# Nanobody on a DUF3194 domain-containing protein: interface notes

The target was a DUF3194 domain-containing protein from Bacillales; the chain shown may be one domain of it. The binder was a nanobody, a single antibody domain that binds mainly through three loops: CDR1, CDR2 and CDR3. Every structure and binding call here was computed by structure prediction; none was measured. Residues are numbered sequentially along each chain, not by an antibody scheme.

Target sequence: MKMGEKLKLEEKLMRFAVPALYNKMVETFSAVNLHPHDVQGTVVKDESGFTVTLRFAADFSTSVSAHISFEQADHPDDEVTRFLDDAARKCKSQLISDYYKMIKL

Starting binder sequence: EVKLVESGGGLVQPGGSLRLSCAASGSIFSFYFMGWYRQTPGKQRDLVADISIDGRTLYGDSVKGRFTISRDNTKNTVYLQMNSLKPEDTAVYYCYGWLSRRKLYWGQGTQVTVSS

Computed backbone of the complex, before any changes:
């Protein structure tokens, strides 16, 4: 296989690029009362899979990332589930923090 | 459009009780936090109570032990049971709801007056 010198890896929205993974993320976040709009998910495809980045907080400045295989993107396994669970926990913690900053006003 | 509507305010004697209700309409999602603020004329507003979607509560020091906040997530409604009311509790009570991120929704307020 031949790769061009200027092959650019492009960040894509998880919802459109990896719908099975996106659906698993929504299910995981919903189980802890988080809305899909509390998180922004993107992926960058490479030759062995995807680098997944989930962003949250009020300004989406907090993020977590993991690399997963093409098979894991189509059929999320225990490793993916653990990554998503950890992301949801961090997102919830940030959501609560953001609320208490706002409510003091 | 999300709208919060308070009810249950009124005039009550010291030592009496009132129950406030606040119903949200127009939101397809439950608020993560709901709560109550109150505004006394000439004073800064203060947090009365809040409650998370998981049922975790927080109370202002002046109302602990006398007020109880609760919610019905299926109706997207929050309640405030106010017992042992004092003249100092006289205020306009505002319901609020917080969906996520940075958006806080407010009701129009309901007057509570405690006087002999």

## The site

The starting nanobody sat on a largely helical face of the target. Leu95, Ile96, Asp98, Tyr99, Tyr100, Met102 and Ile103 formed its mostly nonpolar center, and Asn33, His35, Asp38 and Lys92 gave it a more polar edge. CDR1 and CDR2 covered Asn33 and Lys92, while CDR3 lay across Leu95, Tyr99 and Met102. Each mutant below was compared with the working design, meaning the best design up to that point.

## CDR3 center and CDR2 tip

The first mutant carried Trp98Leu in CDR3. The binder's Trp98 had packed against the target's Leu95, Asp98, Tyr99 and Met102. With Trp98Leu, the overall complex was predicted to be much more loosely bound, and the starting design stayed in place. The model could not settle on a reliable placement for this mutant, so there were no new contacts to read. Leucine's smaller, non-aromatic side chain may have filled the area poorly.

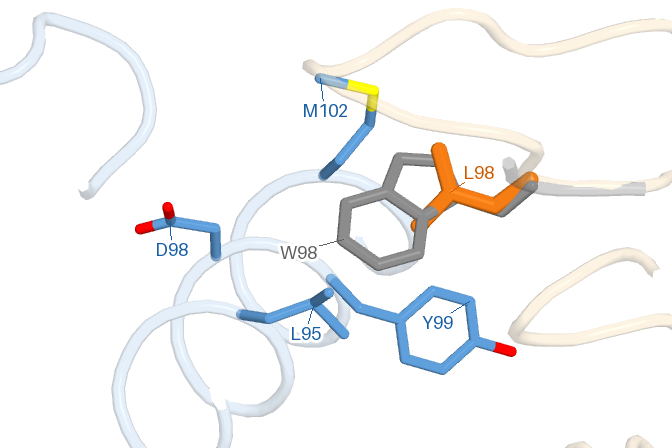
Trp98Leu laid onto the earlier design's pose, with the old side chain gray, the new one orange and the target's Leu95, Asp98, Tyr99 and Met102 blue. Only one of the repeated predictions is pictured each time, with dashes for its possible hydrogen bonds; the text counts only contacts that most of the models share.

Ile53Phe changed a CDR2 residue that rested on the target's Asn33. Once the Ile53Phe variant was considered, binding was expected to decrease relative to the working design, which was kept. Phe53 still packed on Asn33, and the binder's Tyr32 even gained a hydrogen bond to Lys92. The contacts do not explain the drop.

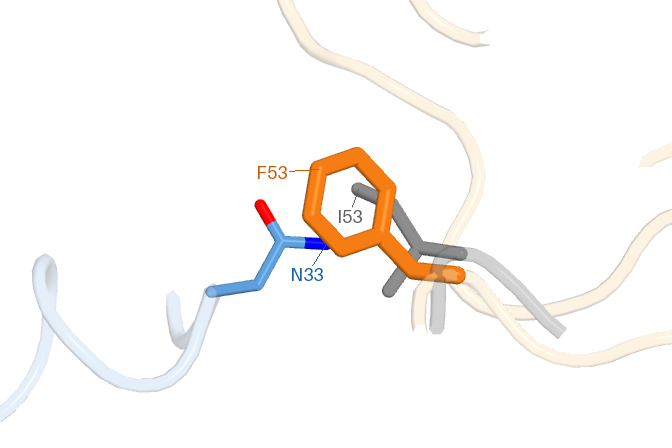
Ile53Phe in CDR2, beside the target's Asn33.

Asp54Phe replaced an acid in CDR2 that made a hydrogen bond to the target's Asn33 and a salt bridge with its Lys92. Asp54Phe on the target: probable improvement, and Phe54 was carried forward. The new ring packed on Asn33, Leu34, Lys92 and Ile96, and the binder's Tyr32 shifted onto Leu34 and His35. Broad nonpolar contact probably made up for the lost charge pairing.

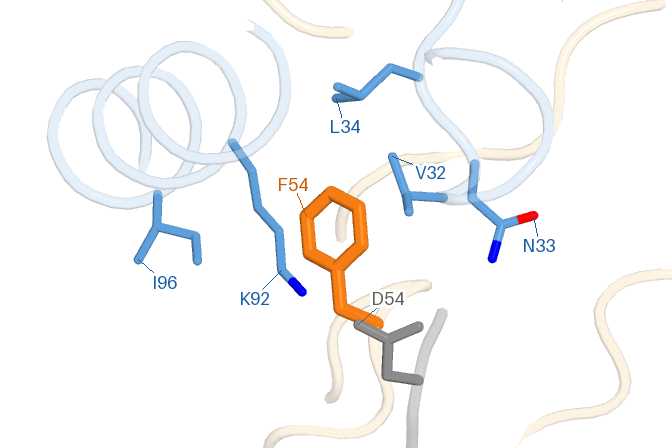
Asp54Phe in CDR2, with the target's Val32, Asn33, Leu34, Lys92 and Ile96.

## CDR3 edge and center

Arg101His came next. In the working design, the binder's Arg101 formed a salt bridge with the target's Asp38, hydrogen-bonded to the backbone of His37, and packed on Ala58 and Phe60. With Arg101His, the overall complex was modelled as far more loosely bound, so Arg101 stayed. His101 packed on Ala57 and Leu95 instead, while Tyr32 and Ser30 lost their hydrogen bonds to His35. Histidine is smaller and often uncharged, so it was probably a weak substitute for arginine beside an acid.

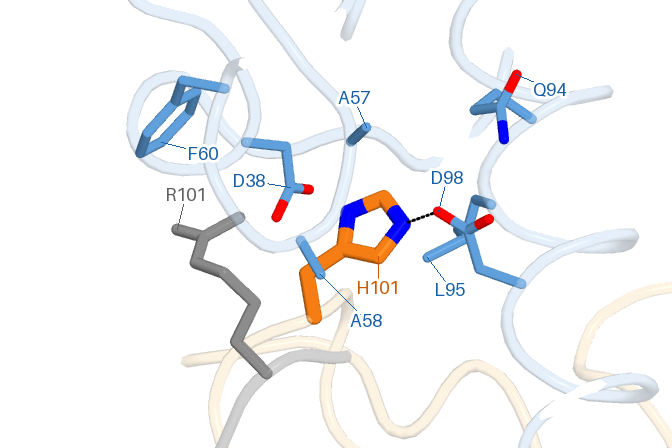
Arg101His in CDR3, with the target's Asp38, Ala57, Ala58, Phe60, Gln94, Leu95 and Asp98.

Trp98Glu returned to the CDR3 tryptophan, which still packed on the target's Leu95, Asp98, Tyr99 and Met102. Once the Trp98Glu variant was considered, binding was expected to decrease sharply relative to the working design, which was unchanged. Again the predicted pose was too uncertain to give contacts. A negative charge beside nonpolar Leu95 and Met102, and near acidic Asp98, was probably unwelcome.

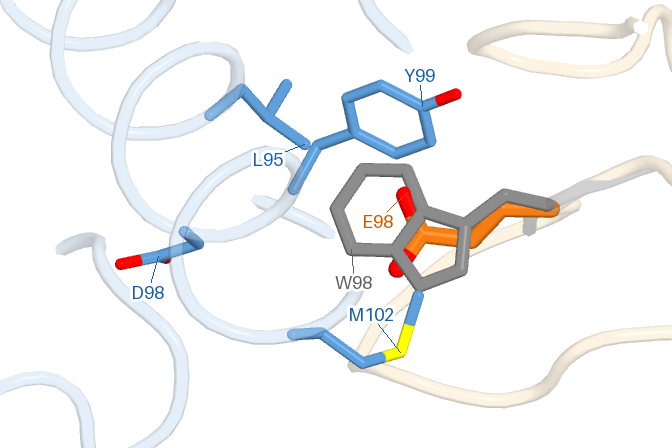
Trp98Glu laid onto the earlier design's pose, with the target's Leu95, Asp98, Tyr99 and Met102.

## CDR2 tip and flanks

Phe54Ile altered the CDR2 residue that now covered the target's Asn33, Leu34, Lys92 and Ile96. Phe54Ile on the target: probable impairment, so Phe54 remained. Ile54 kept only the packing on Asn33. Both side chains are nonpolar, which suggests that the size and flatness of the ring mattered.

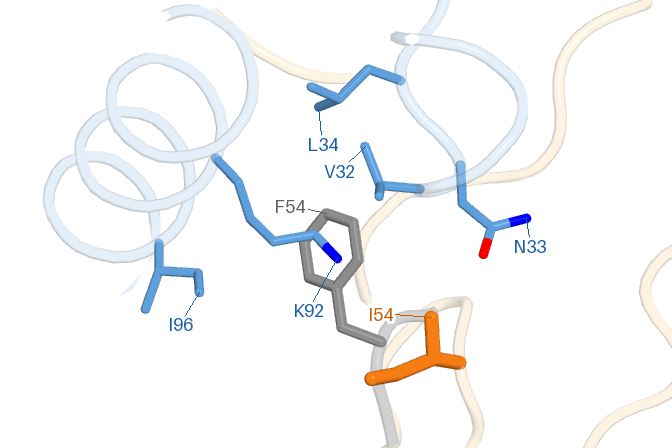
Phe54Ile in CDR2, with the target's Val32, Asn33, Leu34, Lys92 and Ile96.

One mutant combined Arg56Ile in CDR2 with Tyr96Phe in CDR3. Arg56 had no lasting contact with the target, while Tyr96 packed on the target's Tyr99 and hydrogen-bonded to it. With Arg56Ile and Tyr96Phe, the overall complex seemed more tightly bound in the prediction, and both mutations joined the working design. Ile56 packed on Ile96, a plausible nonpolar match, and Phe96 kept its packing on Tyr99 without the hydrogen bond. The mutations were not tested apart, so the gain cannot be divided between them.

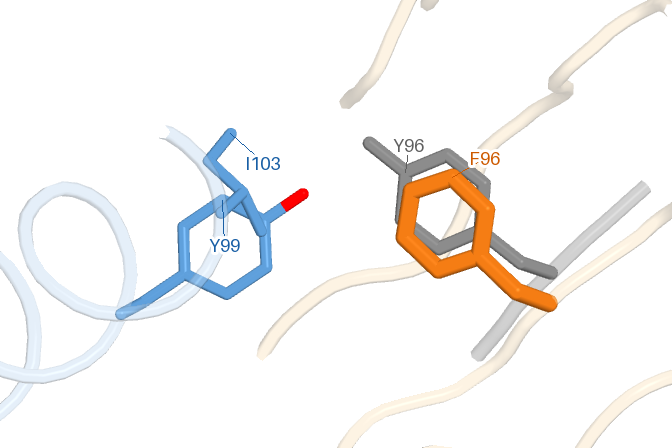
Tyr96Phe in CDR3, with the target's Tyr99 and Ile103.

## CDR3 and CDR2 together

Trp98Met put a flexible nonpolar chain where tryptophan packed on the target's Leu95, Asp98, Tyr99 and Met102. Once the Trp98Met variant was considered, binding was expected to decrease relative to the working design, and Trp98 was retained. Met98 still reached Leu95, Tyr99 and Met102, but hydrogen bonds from the binder's Ser100 to Asp38 and from Arg101 to the backbone of His37 were lost. Methionine suits the nonpolar surroundings but lacks the broad ring system, a likely shortfall.

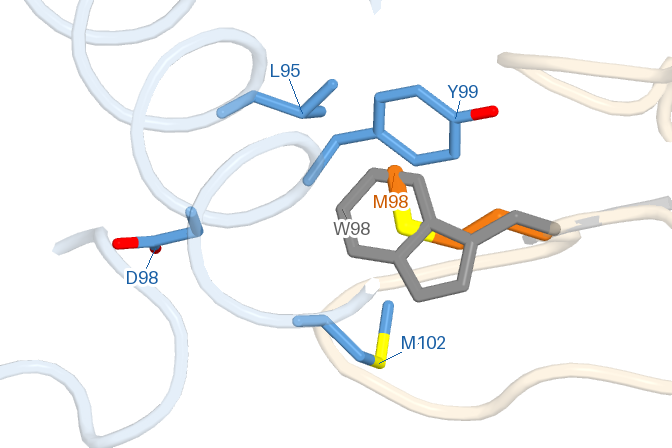
Trp98Met in CDR3, with the target's Leu95, Asp98, Tyr99 and Met102.

Phe54Pro was tried where the phenylalanine packed on the target's Asn33, Leu34, Lys92 and Ile96. Phe54Pro on the target: probable impairment, and a large one, so the mutation was dropped. Pro54 only grazed Asn33, and the binder's Tyr32 lost its contacts with Leu34 and His35. Proline is compact and has no aromatic ring, so it probably left much of this patch uncovered.

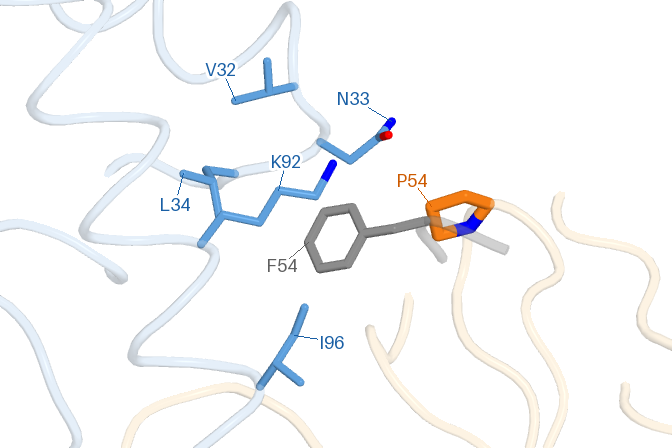
Phe54Pro in CDR2, with the target's Val32, Asn33, Leu34, Lys92 and Ile96.

Arg101Tyr revisited the CDR3 edge, where Arg101 now hydrogen-bonded to the backbone of the target's His37 and packed on Phe60. With Arg101Tyr, the overall complex was predicted to be more tightly bound, and Tyr101 entered the working design. It packed on Ala57, Ala58 and Asp98 and hydrogen-bonded to Asp98. Tyrosine probably suited this edge by pairing an aromatic surface with a polar hydroxyl.

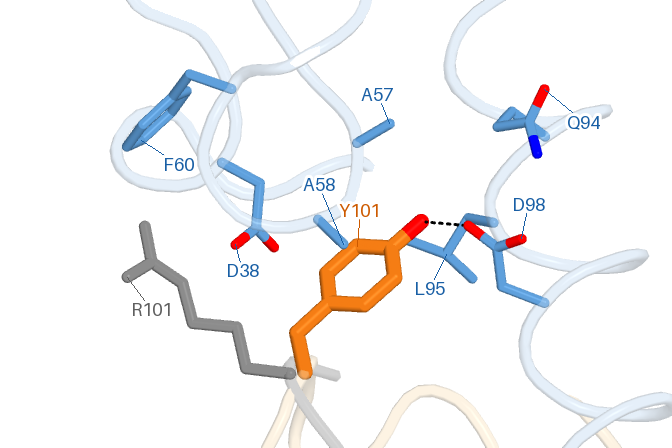
Arg101Tyr in CDR3, with the target's Asp38, Ala57, Ala58, Phe60, Gln94, Leu95 and Asp98.

## CDR1 beside CDR2

The next mutant joined Tyr32Trp in CDR1 to Phe54Pro in CDR2. Tyr32 packed on the target's Leu34, His35, Asp38 and Leu95, with hydrogen bonds to Asp38 and the backbone of His35; Phe54 covered Asn33, Leu34, Lys92, Leu95 and Ile96. Once the Tyr32Trp and Phe54Pro variant was considered, binding was expected to decrease sharply relative to the working design, which was left alone. Trp32 spread over Asn33, Leu34, Lys92, Leu95 and Ile96, but Pro54 had no lasting contact. Losing the phenylalanine ring probably hurt, as it had before; the effect of Trp32 stayed unclear.

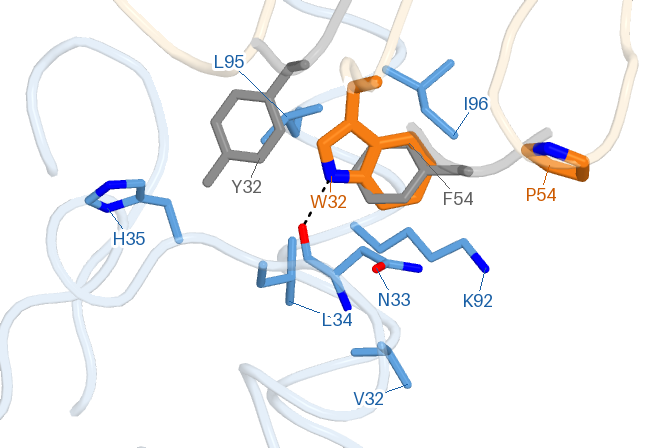
Tyr32Trp and Phe54Pro, with the target's Val32, Asn33, Leu34, His35, Lys92, Leu95 and Ile96.

Phe54Met was paired with Leu99His in CDR3. Phe54 held the same broad patch as before, whereas Leu99 only brushed the target's His35. Phe54Met and Leu99His on the target: probable impairment, again large, and neither was adopted. Met54 made only marginal contact with Asn33 and Lys92, and His99 made none that lasted. The thinner cover at position 54 is a likely contributor, but the pair was not separated.

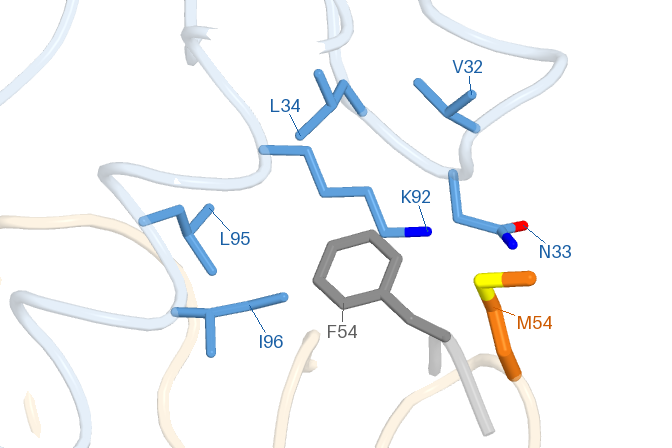
Phe54Met in CDR2, with the target's Val32, Asn33, Leu34, Lys92, Leu95 and Ile96.

## The tyrosine pair on the target

Phe33Tyr in CDR1 was combined with Phe96Trp in CDR3. Phe33 packed on the target's Ile96, Tyr99 and Tyr100, and Phe96 packed on Tyr99. With Phe33Tyr and Phe96Trp, the overall complex seemed more loosely bound in the prediction, and both phenylalanines stayed. Tyr33 lost Ile96, while Trp96 added Met102 and Ile103. Elsewhere, the binder's Asp50 lost a hydrogen bond to Tyr100, and Phe54 lost Leu34 and Leu95. The larger side chains may have disturbed their neighbors, but neither mutation can be singled out.

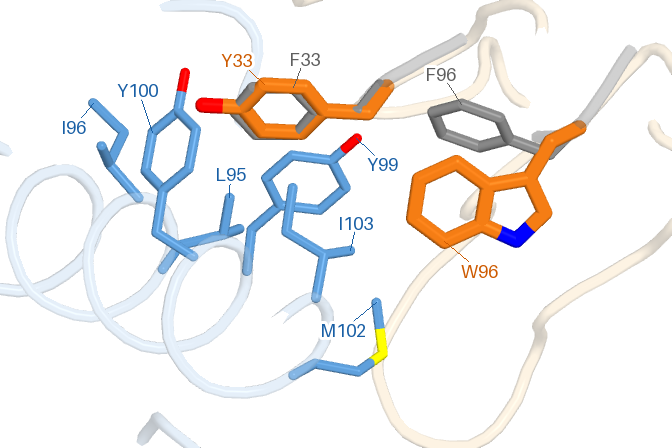
Phe33Tyr and Phe96Trp, with the target's Leu95, Ile96, Tyr99, Tyr100, Met102 and Ile103.

Trp98Lys placed a positive charge where the tryptophan packed on the target's Leu95, Tyr99 and Met102. Once the Trp98Lys variant was considered, binding was expected to decrease sharply relative to the working design, so Trp98 held. Lys98 packed only on Tyr99, and the binder's Ser100 lost its hydrogen bond to Asp38. A charged, non-aromatic chain was probably a poor match for Leu95 and Met102.

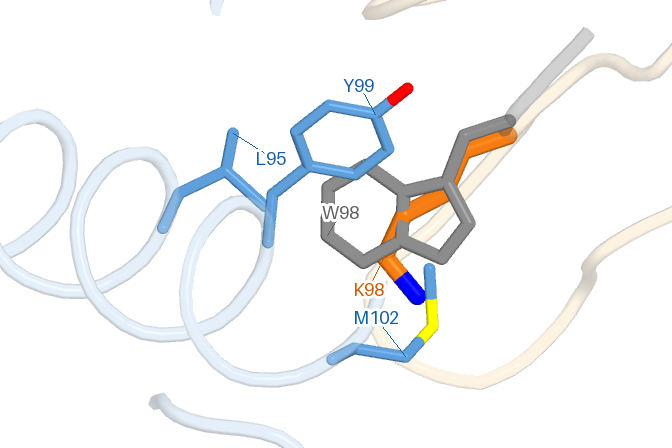
Trp98Lys in CDR3, with the target's Leu95, Tyr99 and Met102.

## CDR2 tip with CDR3 center

Phe54Glu and Trp98Ala were made together. Phe54 covered the target's Asn33, Leu34, Lys92, Leu95 and Ile96, and Trp98 packed on Leu95, Tyr99 and Met102. Phe54Glu and Trp98Ala on the target: probable impairment, and severe, leaving the working design as it was. Glu54 formed a salt bridge with Lys92 but lost the packing, while Ala98 touched only Tyr99. One charge pair probably could not offset so much lost nonpolar contact, though the two changes were not isolated.

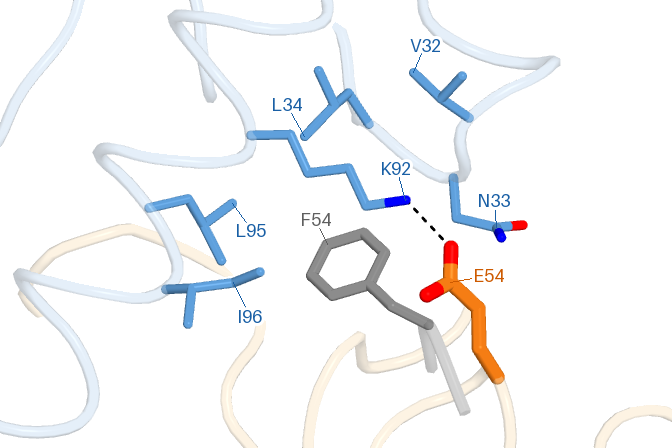
Phe54Glu in CDR2, with the target's Val32, Asn33, Leu34, Lys92, Leu95 and Ile96.

## CDR1 and the CDR2 base

Tyr32Met tested the CDR1 tyrosine alone. Tyr32 packed on the target's Leu34, His35, Asp38 and Leu95 and hydrogen-bonded to Asp38 and the backbone of His35. With Tyr32Met, the overall complex was modelled as far more loosely bound, and Tyr32 was kept. Met32 made no lasting contact, and the binder's Phe29 and Ser30 also let go of His35. Methionine has neither the ring nor the hydroxyl, which probably accounts for much of the loss.

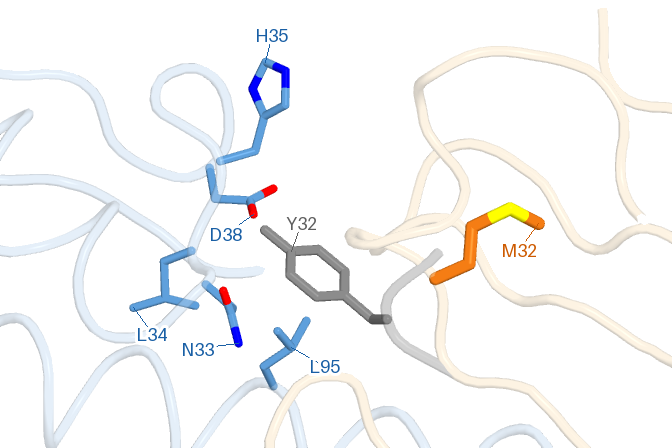
Tyr32Met in CDR1, with the target's Asn33, Leu34, His35, Asp38 and Leu95.

Phe33Trp enlarged the CDR1 ring that packed on the target's Ile96, Tyr99 and Tyr100. Once the Phe33Trp variant was considered, binding was expected to stay level with the working design, and Phe33 was not replaced. Trp33 added packing on Leu95 and a hydrogen bond to Tyr100, but the binder's Asp50 lost its own bond to Tyr100, and Leu47 and Leu58 lost Leu105. The gains and losses may simply have balanced.

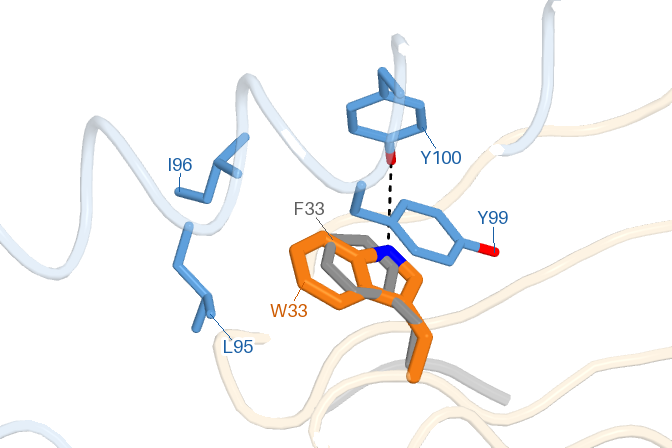
Phe33Trp in CDR1, with the target's Leu95, Ile96, Tyr99 and Tyr100.

Asp50Met changed the base of CDR2, where Asp50 packed on the target's Tyr99 and Tyr100 and hydrogen-bonded to both. Asp50Met on the target: probable impairment, so Asp50 was kept. Met50 still packed on both tyrosines but made no hydrogen bond, and the binder's Phe33 and Leu58 lost Tyr100. Methionine cannot replace the acid's polar role, a likely reason for the drop.

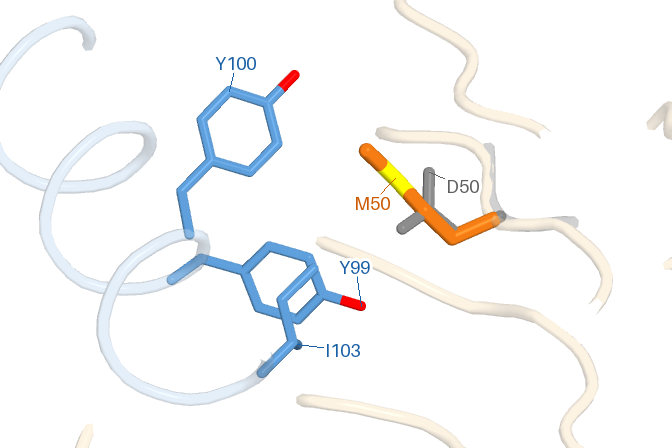
Asp50Met in CDR2, with the target's Tyr99, Tyr100 and Ile103.

## The resulting design

The best design overall was the one reached with Arg101Tyr. It carried Asp54Phe, Arg56Ile, Tyr96Phe and Arg101Tyr, and was predicted to bind far better than the starting nanobody, through a confidently modelled interface.

Final binder sequence: EVKLVESGGGLVQPGGSLRLSCAASGSIFSFYFMGWYRQTPGKQRDLVADISIFGITLYGDSVKGRFTISRDNTKNTVYLQMNSLKPEDTAVYYCFGWLSYRKLYWGQGTQVTVSS

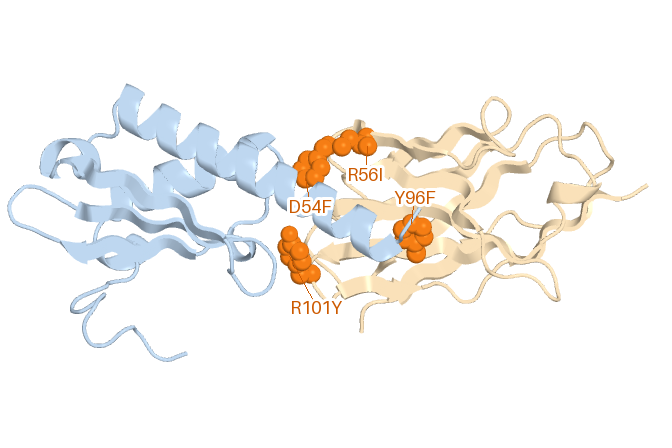
The whole final complex, with the target pale blue, the binder pale orange and the side chains that differ from the start shown as orange spheres.

## What this target wants from a binder

The predictions favored a broad aromatic surface with a few well-placed polar groups. At position 98, tryptophan suited the target's Leu95, Tyr99 and Met102; leucine, methionine and either charge fell short alone, and alanine did so in a pair. At position 54, phenylalanine was favored across Asn33, Leu34, Lys92, Leu95 and Ile96. A salt bridge to Lys92 was no substitute in the starting design, and smaller or non-aromatic residues lost cover.

Polar groups helped where they had a partner. Tyr32 was favored beside His35 and Asp38, Asp50 beside Tyr99 and Tyr100, and Tyr101 beside Asp98. Histidine at 101 and methionine at 32 or 50 are best avoided.

Other positions call for more caution. Position 33 accepted phenylalanine or tryptophan about equally, while Ile53 was preferred to phenylalanine for reasons the contacts do not show. Ile56 and Phe96 arrived together in a favorable pair, so their separate worth remains open.